Biochemist: A proline in one of the target's loops lies against the binder, beside a largely hydrophobic helical surface. The target is a DinB-like domain-containing protein from Bacillales, and the starting design is a 63-residue, two-helix minibinder.

Target: MKSEKIDFYFHKLQQQREAFYHKLSINEIGAWVKPKPDKWSVGETLYHLVLMVRMFRRFSGLYIPVMTPVAHLRKNKAYQTEIHDIYKEYNQKKRKPMKAPFVIDPPAELENKRSIEEIKKMLEEETNQLISLTSHVDERIAGQIYYPDPIAHYPNLIQCIHLLAIHENHHYKLVEEYFDMGI

Starting design: SKKEEIDEIKEELLKAAAKVLEKMMKMEQDEEPDEDDEEDLKEDVQEAVKITKKLVKAIKDKD

Predicted complex (target, then binder):
């Protein structure tokens, strides 16, 4: 990994996942139990995360090569490596429901289509492919590839990896709250 | 001015990139995208590439 900051955020994301899986195991949470009729199960939550990582990976596969020439011309300009927690901003301002692109619902009857072990493997595989895709991007180049997300205030690639960690943790906290997992 | 031209091209590029992203998200939500969806995505990508080339040229001309 050429960028130490991207590497740091992938480790953070993976550490959060492992902590979440551990909490699920200790609390004996059934993968397909819904905490309320209108809330996602653990399986549905994890599959949503698969879809988000996959979509970001697929978009980035096209976007990074397209934007690299522009980023190269700007490589000596300052760039940020952190992003604020958009869910804290969103809650404090009583904003309307968050719009796409970061809202992808899990499919209906997912329990009948996928096992929880399969979903965890899918999440790992999508993450590993995203790590591979970003492993050769110089940090100064990554810091100048700006993504078209106005809700997150047009984050660069480094900030997008940080945002993935923030987004996954947001969902882990919701699951922990809805299942009363020792807040 | 040259700065204003570059800023306008940057905004044009962000809009084109947003179209690519929106199309990819719709295709992901629809588990069975068709050939029309793939062609539309290809066209949106080609437009983003065209605008990227325009931006690179404008930056180089600025000195």
């Amino acid at each position: 990994m050429k960028s130490e900051k991207i590497d740091f955020y992938f480790h953070k994301l993976q550490q959060q996942r492992e902590a979440f899986y551990h909490k699920l195991s200790i609390n004996e949470i059934g993968a397909w139990v819904k905490p309320k009729p209108d809330k996602w199960s653990v399986g549905e939550t994890l599959y949503h995360l698969v879809l988000m990582v996959r979509m970001f990976r697929r978009f980035s596969g096209l976007y990074i090569p397209v934007m690299t020439p522009v980023a190269h011309l700007r490589k000596n300009k300052a760039y940020q490596t952190e992003i604020h927690d958009i869910y804290k901003e969103y809650n404090q301002k009583k904003r309307k429901p968050m719009k796409a692109p970061f809202v992808i619902d899990p499919p209906a009857e997912l329990e009948n289509k996928r096992s929880i072990e399969e979903i965890k493997k899918m999440l790992e595989e999508e993450t590993n492919q995203l790590i591979s895709l970003t492993s050769h991007v110089d940090e100064r180049i990554a810091g100048q590839i700006y993504y078209p997300d106005p809700i997150a205030h047009y984050p660069n690639l480094i900030q997008c990896i940080h945002l993935l960690a923030i987004h996954e943790n947001h969902h882990y906290k919701l699951v922990e709250e809805y299942f009363d997992m020792g807040i | 001015s040259k700065k204003e031209e570059i800023d306008e091209i940057k905004e044009e590029l962000l809009k084109a990139a947003a179209k690519v992203l929106e199309k990819m998200m719709k295709m992901e939500q629809d588990e069975e995208p068709d050939e029309d969806d793939e062609e539309d995505l290809k066209e949106d990508v080609q437009e983003a590439v065209k605008i990227t080339k325009k931006l690179v040229k404008a930056i180089k001309d600025k000195d």

Structural biologist: The structures and the effect of every change are computed predictions, with no laboratory measurement behind them.

Biochemist: Take a binder with phenylalanine in place of Leu21, tryptophan in place of Met24, glutamine in place of Glu28 and methionine in place of Lys60. Does it hold on as well as before?

Structural biologist: No, it is predicted to hold on less well. Leu21 and Met24, in the first helix, originally flank the target's Phe59. Glu28 forms salt bridges with target Arg54 and Arg58, and Lys60 rests on target Leu73. The mutant has no reliable placement, so crowding and lost charge pairing are only possibilities.

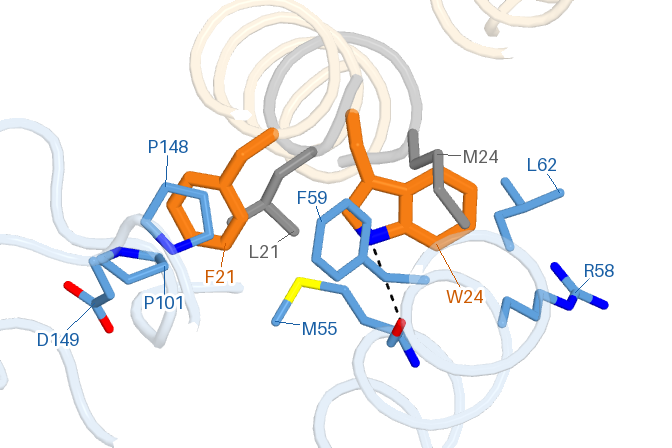
Tryptophan in place of Met24 and phenylalanine in place of Leu21 near target Met55, Arg58 and Phe59, with old side chains gray, new ones orange and target residues blue. Only one of the repeated predictions is pictured each time, with dashes for its possible hydrogen bonds; some don't hold up in repeat predictions, and the text doesn't count them.

Biochemist: Does binding rise with valine in place of Ala18 and leucine in place of Val56?

Structural biologist: No, predicted binding falls. Ala18 sits against that loop proline, the target's Pro148, while Val56, in the second helix, meets target Pro69, Val70 and Leu73. Either spot may lack room, but the mutant's position is too uncertain to tell.

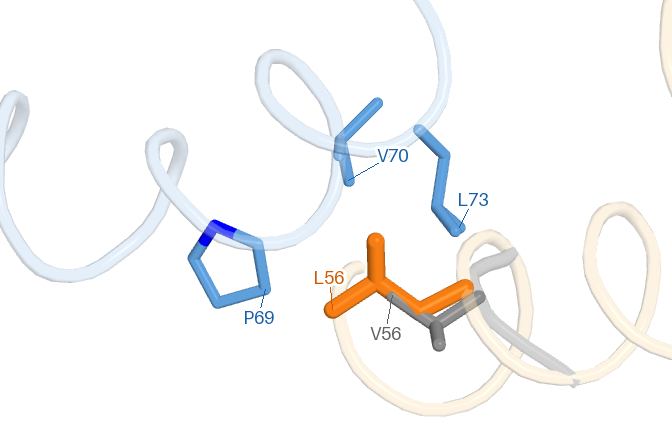
Leucine in place of Val56, laid onto the earlier pose, beside target Pro69, Val70 and Leu73.

Biochemist: Is a mutant with glycine in place of Ala17 and leucine in place of Ala18 a worse binder?

Structural biologist: Yes, it is predicted to be worse, so the starting design stays. Both alanines lie against the target's Pro148, and Ala17 also meets its Tyr63. With no dependable pose, I cannot separate the changes.

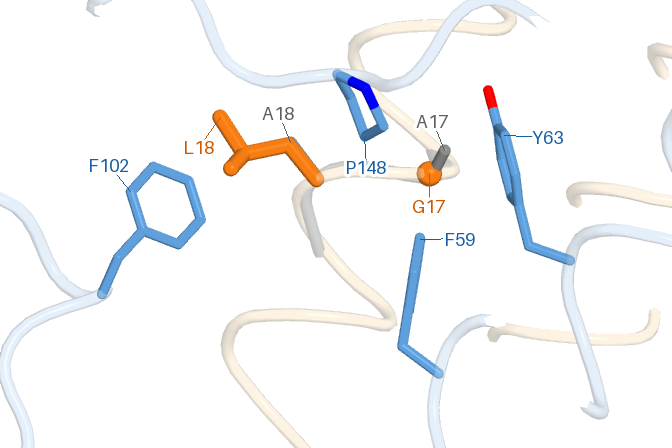
Glycine in place of Ala17 and leucine in place of Ala18 near target Tyr63 and Pro148.

Biochemist: With glutamate in place of Asp30 and serine in place of Thr52, does it hold on as well?

Structural biologist: Yes, and far better in the prediction, so both changes carry forward. Position 30, in the binder's loop, has no lasting target contact either way. Thr52 presses on the target's Val66, whereas serine only grazes Val66 and Val70. Losing a methyl group may ease the fit, though these contacts hardly explain so large a gain.

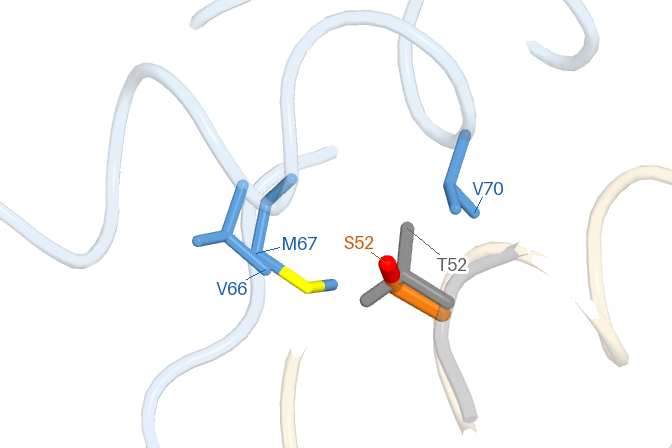
Serine in place of Thr52 beside target Val66, Met67 and Val70.

Biochemist: Does isoleucine in place of Met27 raise binding?

Structural biologist: No, predicted binding falls sharply. Neither side chain at this first-helix position keeps contact with the target, so the contacts offer no explanation.

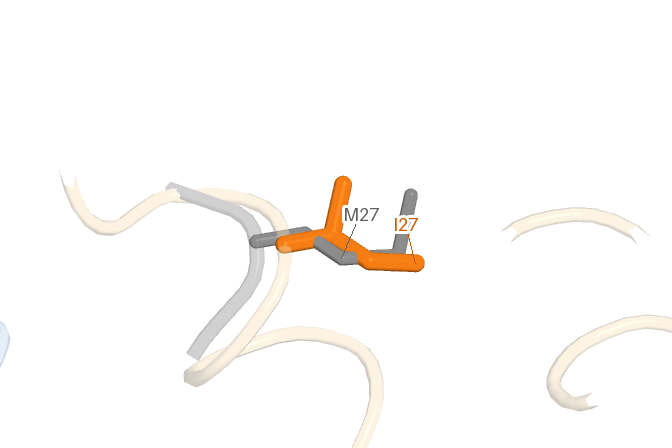
Isoleucine in place of Met27, with no target residue close enough to draw.

Biochemist: Is it worse with glutamate in place of Ala18 and lysine in place of Gln29?

Structural biologist: Yes, far worse by prediction, and without a trustworthy pose. Gln29 only brushes the target's Val103 and Ile104, while Ala18 lies on its Pro148. A charge against that nonpolar ring could be costly, but it is not tested alone.

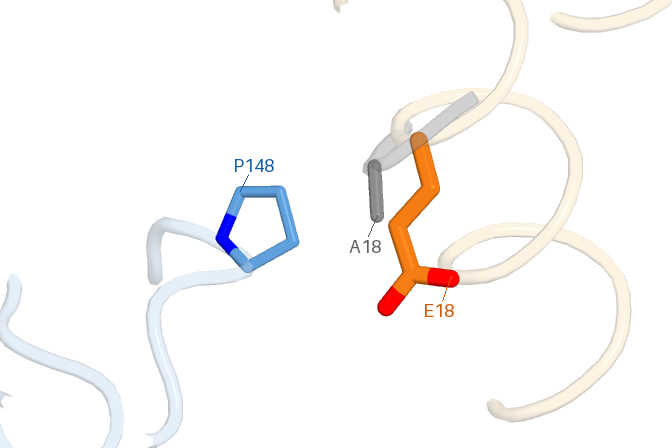
Glutamate in place of Ala18 beside target Pro148.

Biochemist: Consider phenylalanine in place of Leu14, methionine in place of Glu28, tyrosine in place of Val45 and isoleucine in place of Val56. Does the grip hold up?

Structural biologist: No, the modelled grip weakens. Phe14 adds the target's Tyr146 to leucine's partners, Pro148 and Tyr154. Met28 trades salt bridges for packing on target Leu51, Arg54 and Met55. Tyr45 leans on target Leu62 and Val66, and Ile56 keeps valine's partners. However, Ala18 loses the target's Pro148, so added bulk may disturb the fit there.

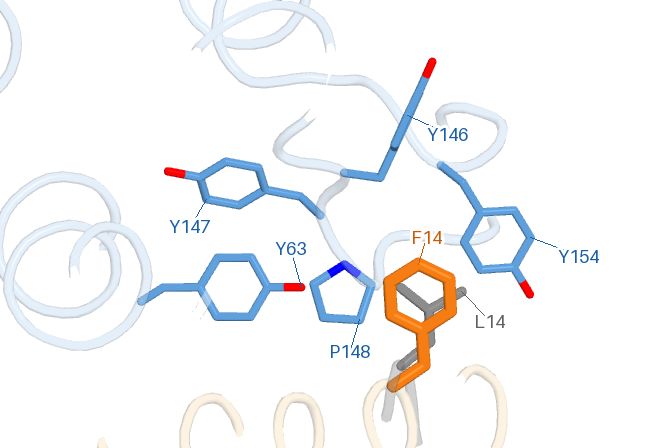
Phenylalanine in place of Leu14 near target Tyr146, Pro148 and Tyr154.

Biochemist: Does binding rise with just glycine in place of Ala17?

Structural biologist: Yes, predicted binding rises, and this becomes the best design so far. Glycine only skims the target's Phe59, Tyr63 and Pro148. Elsewhere, Ser52 now packs against target Val66 and hydrogen-bonds to its backbone, though Glu28 loses its salt bridge to target Arg54. Removing the methyl may let the helices settle differently. The earlier loss with glycine could reflect the accompanying Leu18 or the different background.

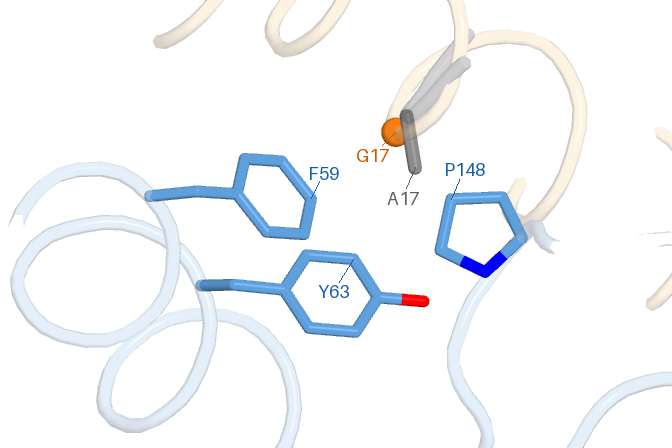
Glycine in place of Ala17 near target Phe59, Tyr63 and Pro148.

Biochemist: Is phenylalanine in place of Ile59 worse than the best design so far?

Structural biologist: Yes, the prediction is worse. Isoleucine, near the binder's end, rests on the target's Leu73. The ring keeps that contact and reaches target Arg74, but the binder's Lys60 comes off Leu73, perhaps displaced by the extra bulk.

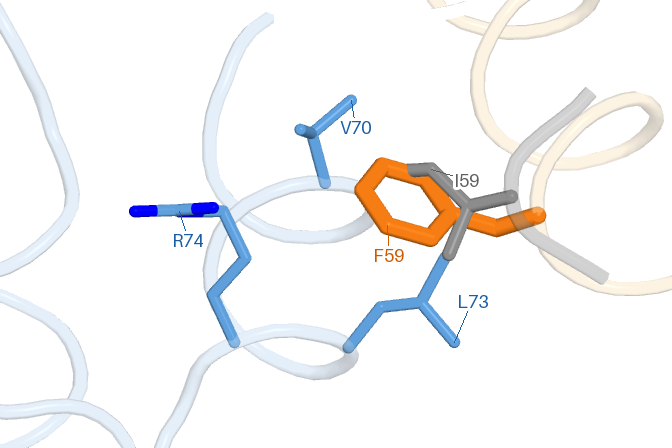
Phenylalanine in place of Ile59 near target Val70, Leu73 and Arg74.

Biochemist: Does it hold on as well with phenylalanine in place of both Leu14 and Val56, glutamine in place of Ser52 and proline in place of Ile59?

Structural biologist: No, it is expected to hold on far less well, and it docks differently. Phe14 moves to the target's Phe102 and Pro150. Gln52 lacks serine's backbone hydrogen bond and meets target Tyr146, while Phe56 lies across target Met67, Val70, Arg74 and Tyr146. Pro59 loses target contact, and proline tends to disrupt helices. No single change can be blamed.

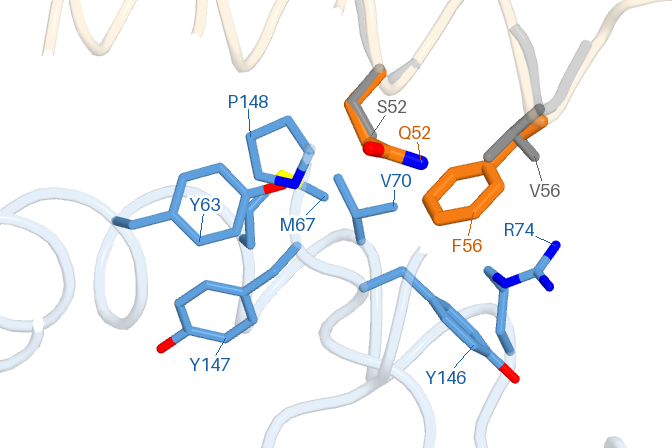
Phenylalanine in place of Val56 and glutamine in place of Ser52 near target Met67, Val70 and Tyr146, with the old binder laid onto the new pose.

Biochemist: Does binding rise with aspartate in place of Lys10, leucine in place of Met24, isoleucine in place of Met27 and methionine in place of Glu28?

Structural biologist: Yes, computed binding rises, and all four carry forward. Lys10 puts a positive charge near the target's Arg74, whereas aspartate forms a salt bridge with it, a plausible benefit. Leu24 keeps target Arg58 and Phe59 but releases Leu62, which the binder's Leu41 and Val45 now cover. Met28 gives up the salt bridge to target Arg58 and lies along Arg54 and Met55. Ile27 still makes no lasting contact, and despite its earlier cost alone, it is accommodated in this group.

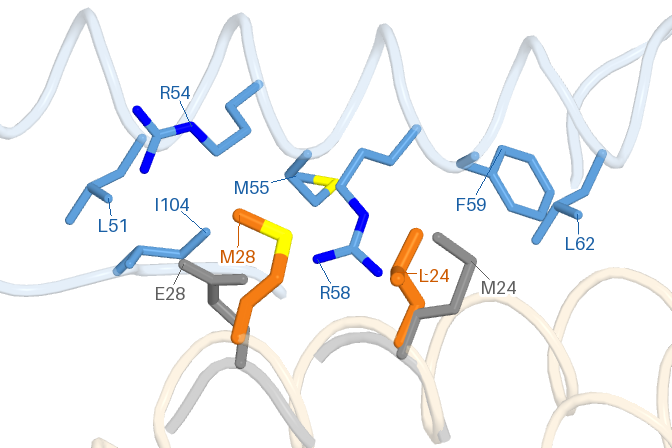
Leucine in place of Met24 and methionine in place of Glu28 near target Arg54, Met55, Arg58 and Phe59.

Biochemist: Is it worse with isoleucine in place of Val20, leucine in place of Met25, threonine in place of Asp34 and glutamine in place of Asp37?

Structural biologist: No, it is predicted to be about equivalent, and the changes are not kept. Ile20 still meets the target's Phe59, and Leu25 keeps target Met55 while adding Ile104. These swaps preserve hydrophobic character, and positions 34 and 37 stay off the interface.

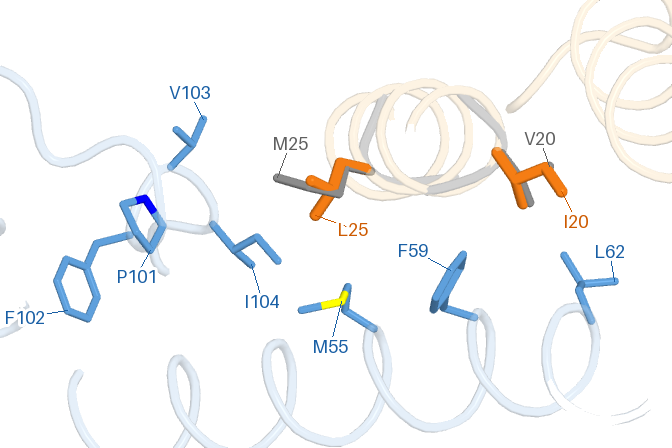
Leucine in place of Met25 and isoleucine in place of Val20 near target Met55, Phe59 and Ile104.

Biochemist: Does it hold on as well with phenylalanine in place of both Ala18 and Leu41, aspartate in place of Glu31 and glutamate in place of Val49?

Structural biologist: No, the predicted hold is far weaker. Phe18 spreads from the target's Pro148 to its Pro101 and Pro150, Phe41 stays on target Leu62, and Asp31 remains clear of the interface. Glu49 presses a charged side chain onto target Val66, which valine only grazes. That mismatch or the bulk at 18 could be responsible.

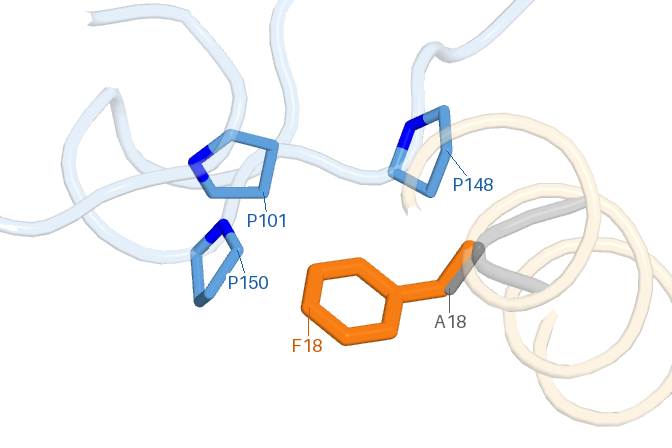
Phenylalanine in place of Ala18 near target Pro101, Pro148 and Pro150.

Biochemist: Does binding rise with methionine in place of Leu14, isoleucine in place of Leu24, arginine in place of Glu38 and phenylalanine in place of Val45?

Structural biologist: No, predicted binding stays about flat, so nothing is kept. Met14 adds the target's Tyr146, Ile24 keeps leucine's partners, and position 38 remains off the interface. Phe45 extends from target Leu62 to Val66, and Met28 gains target Leu51, but the binder's Leu41 loses Leu62. Gains and losses may cancel.

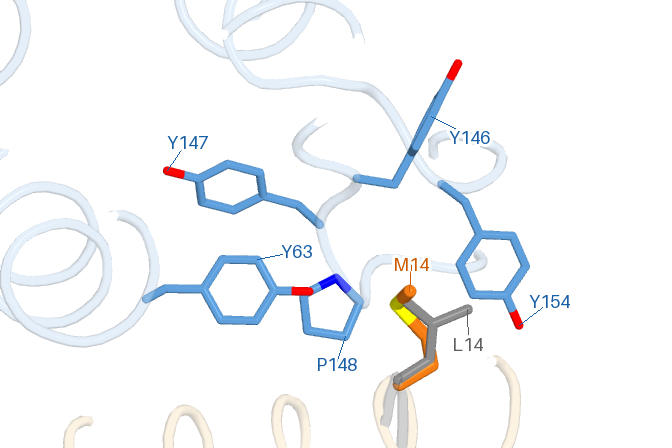
Methionine in place of Leu14 near target Tyr146, Pro148 and Tyr154.

Biochemist: Is arginine in place of Lys50 any worse?

Structural biologist: No, it is predicted to be about the same, and lysine stays. The swap preserves charge at a second-helix position without lasting target contact.

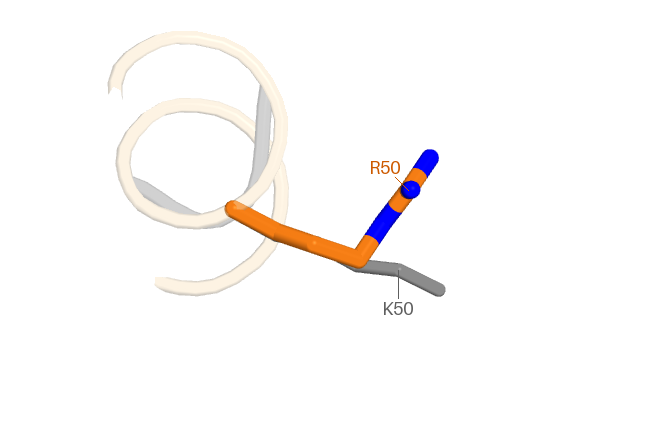
Arginine in place of Lys50, with no target residue close enough to draw.

Biochemist: Which design is best overall?

Structural biologist: The one carrying Asp10, Gly17, Leu24, Ile27, Met28, Glu30 and Ser52. It is predicted to bind far better than the start, with a confidently modelled interface.

Final design: SKKEEIDEIDEELLKAGAKVLEKLMKIMQEEEPDEDDEEDLKEDVQEAVKISKKLVKAIKDKD

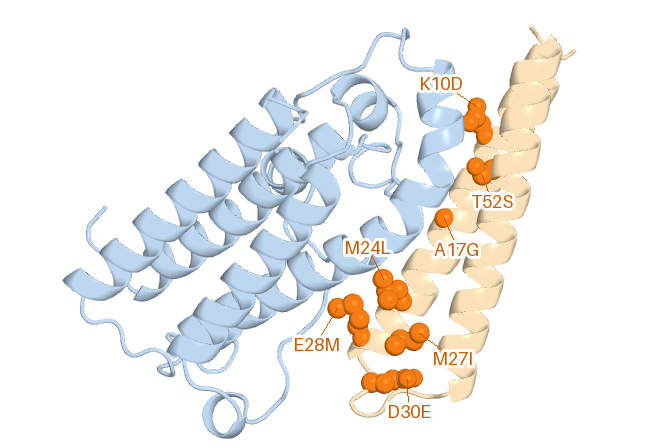
The whole final complex, with the target pale blue, the binder pale orange and side chains that differ from the start as orange spheres.

Biochemist: What does this target want from a binder?

Structural biologist: The predictions favor a mostly aliphatic face. On the first helix, Leu13 covers the target's Met67, Leu14 and Ala18 meet its Pro148, and Val20, Leu21, Leu24, Met25 and Met28 line the patch around its Met55 and Phe59. On the second, Leu41 and Val45 cover target Leu62, while Leu55, Val56, Ile59 and Lys60 cover the stretch from target Pro69 to Leu73.

They also favor glycine at binder position 17 and, on evidence from combined changes, serine at 52 by the target's Val66 backbone and aspartate at 10 opposite its Arg74. Avoid phenylalanine at 59, and be wary of it at 14 or of enlarging Ala18 or Val56, though those are only tested alongside other changes. Here, touching more of the target does not reliably improve predicted binding.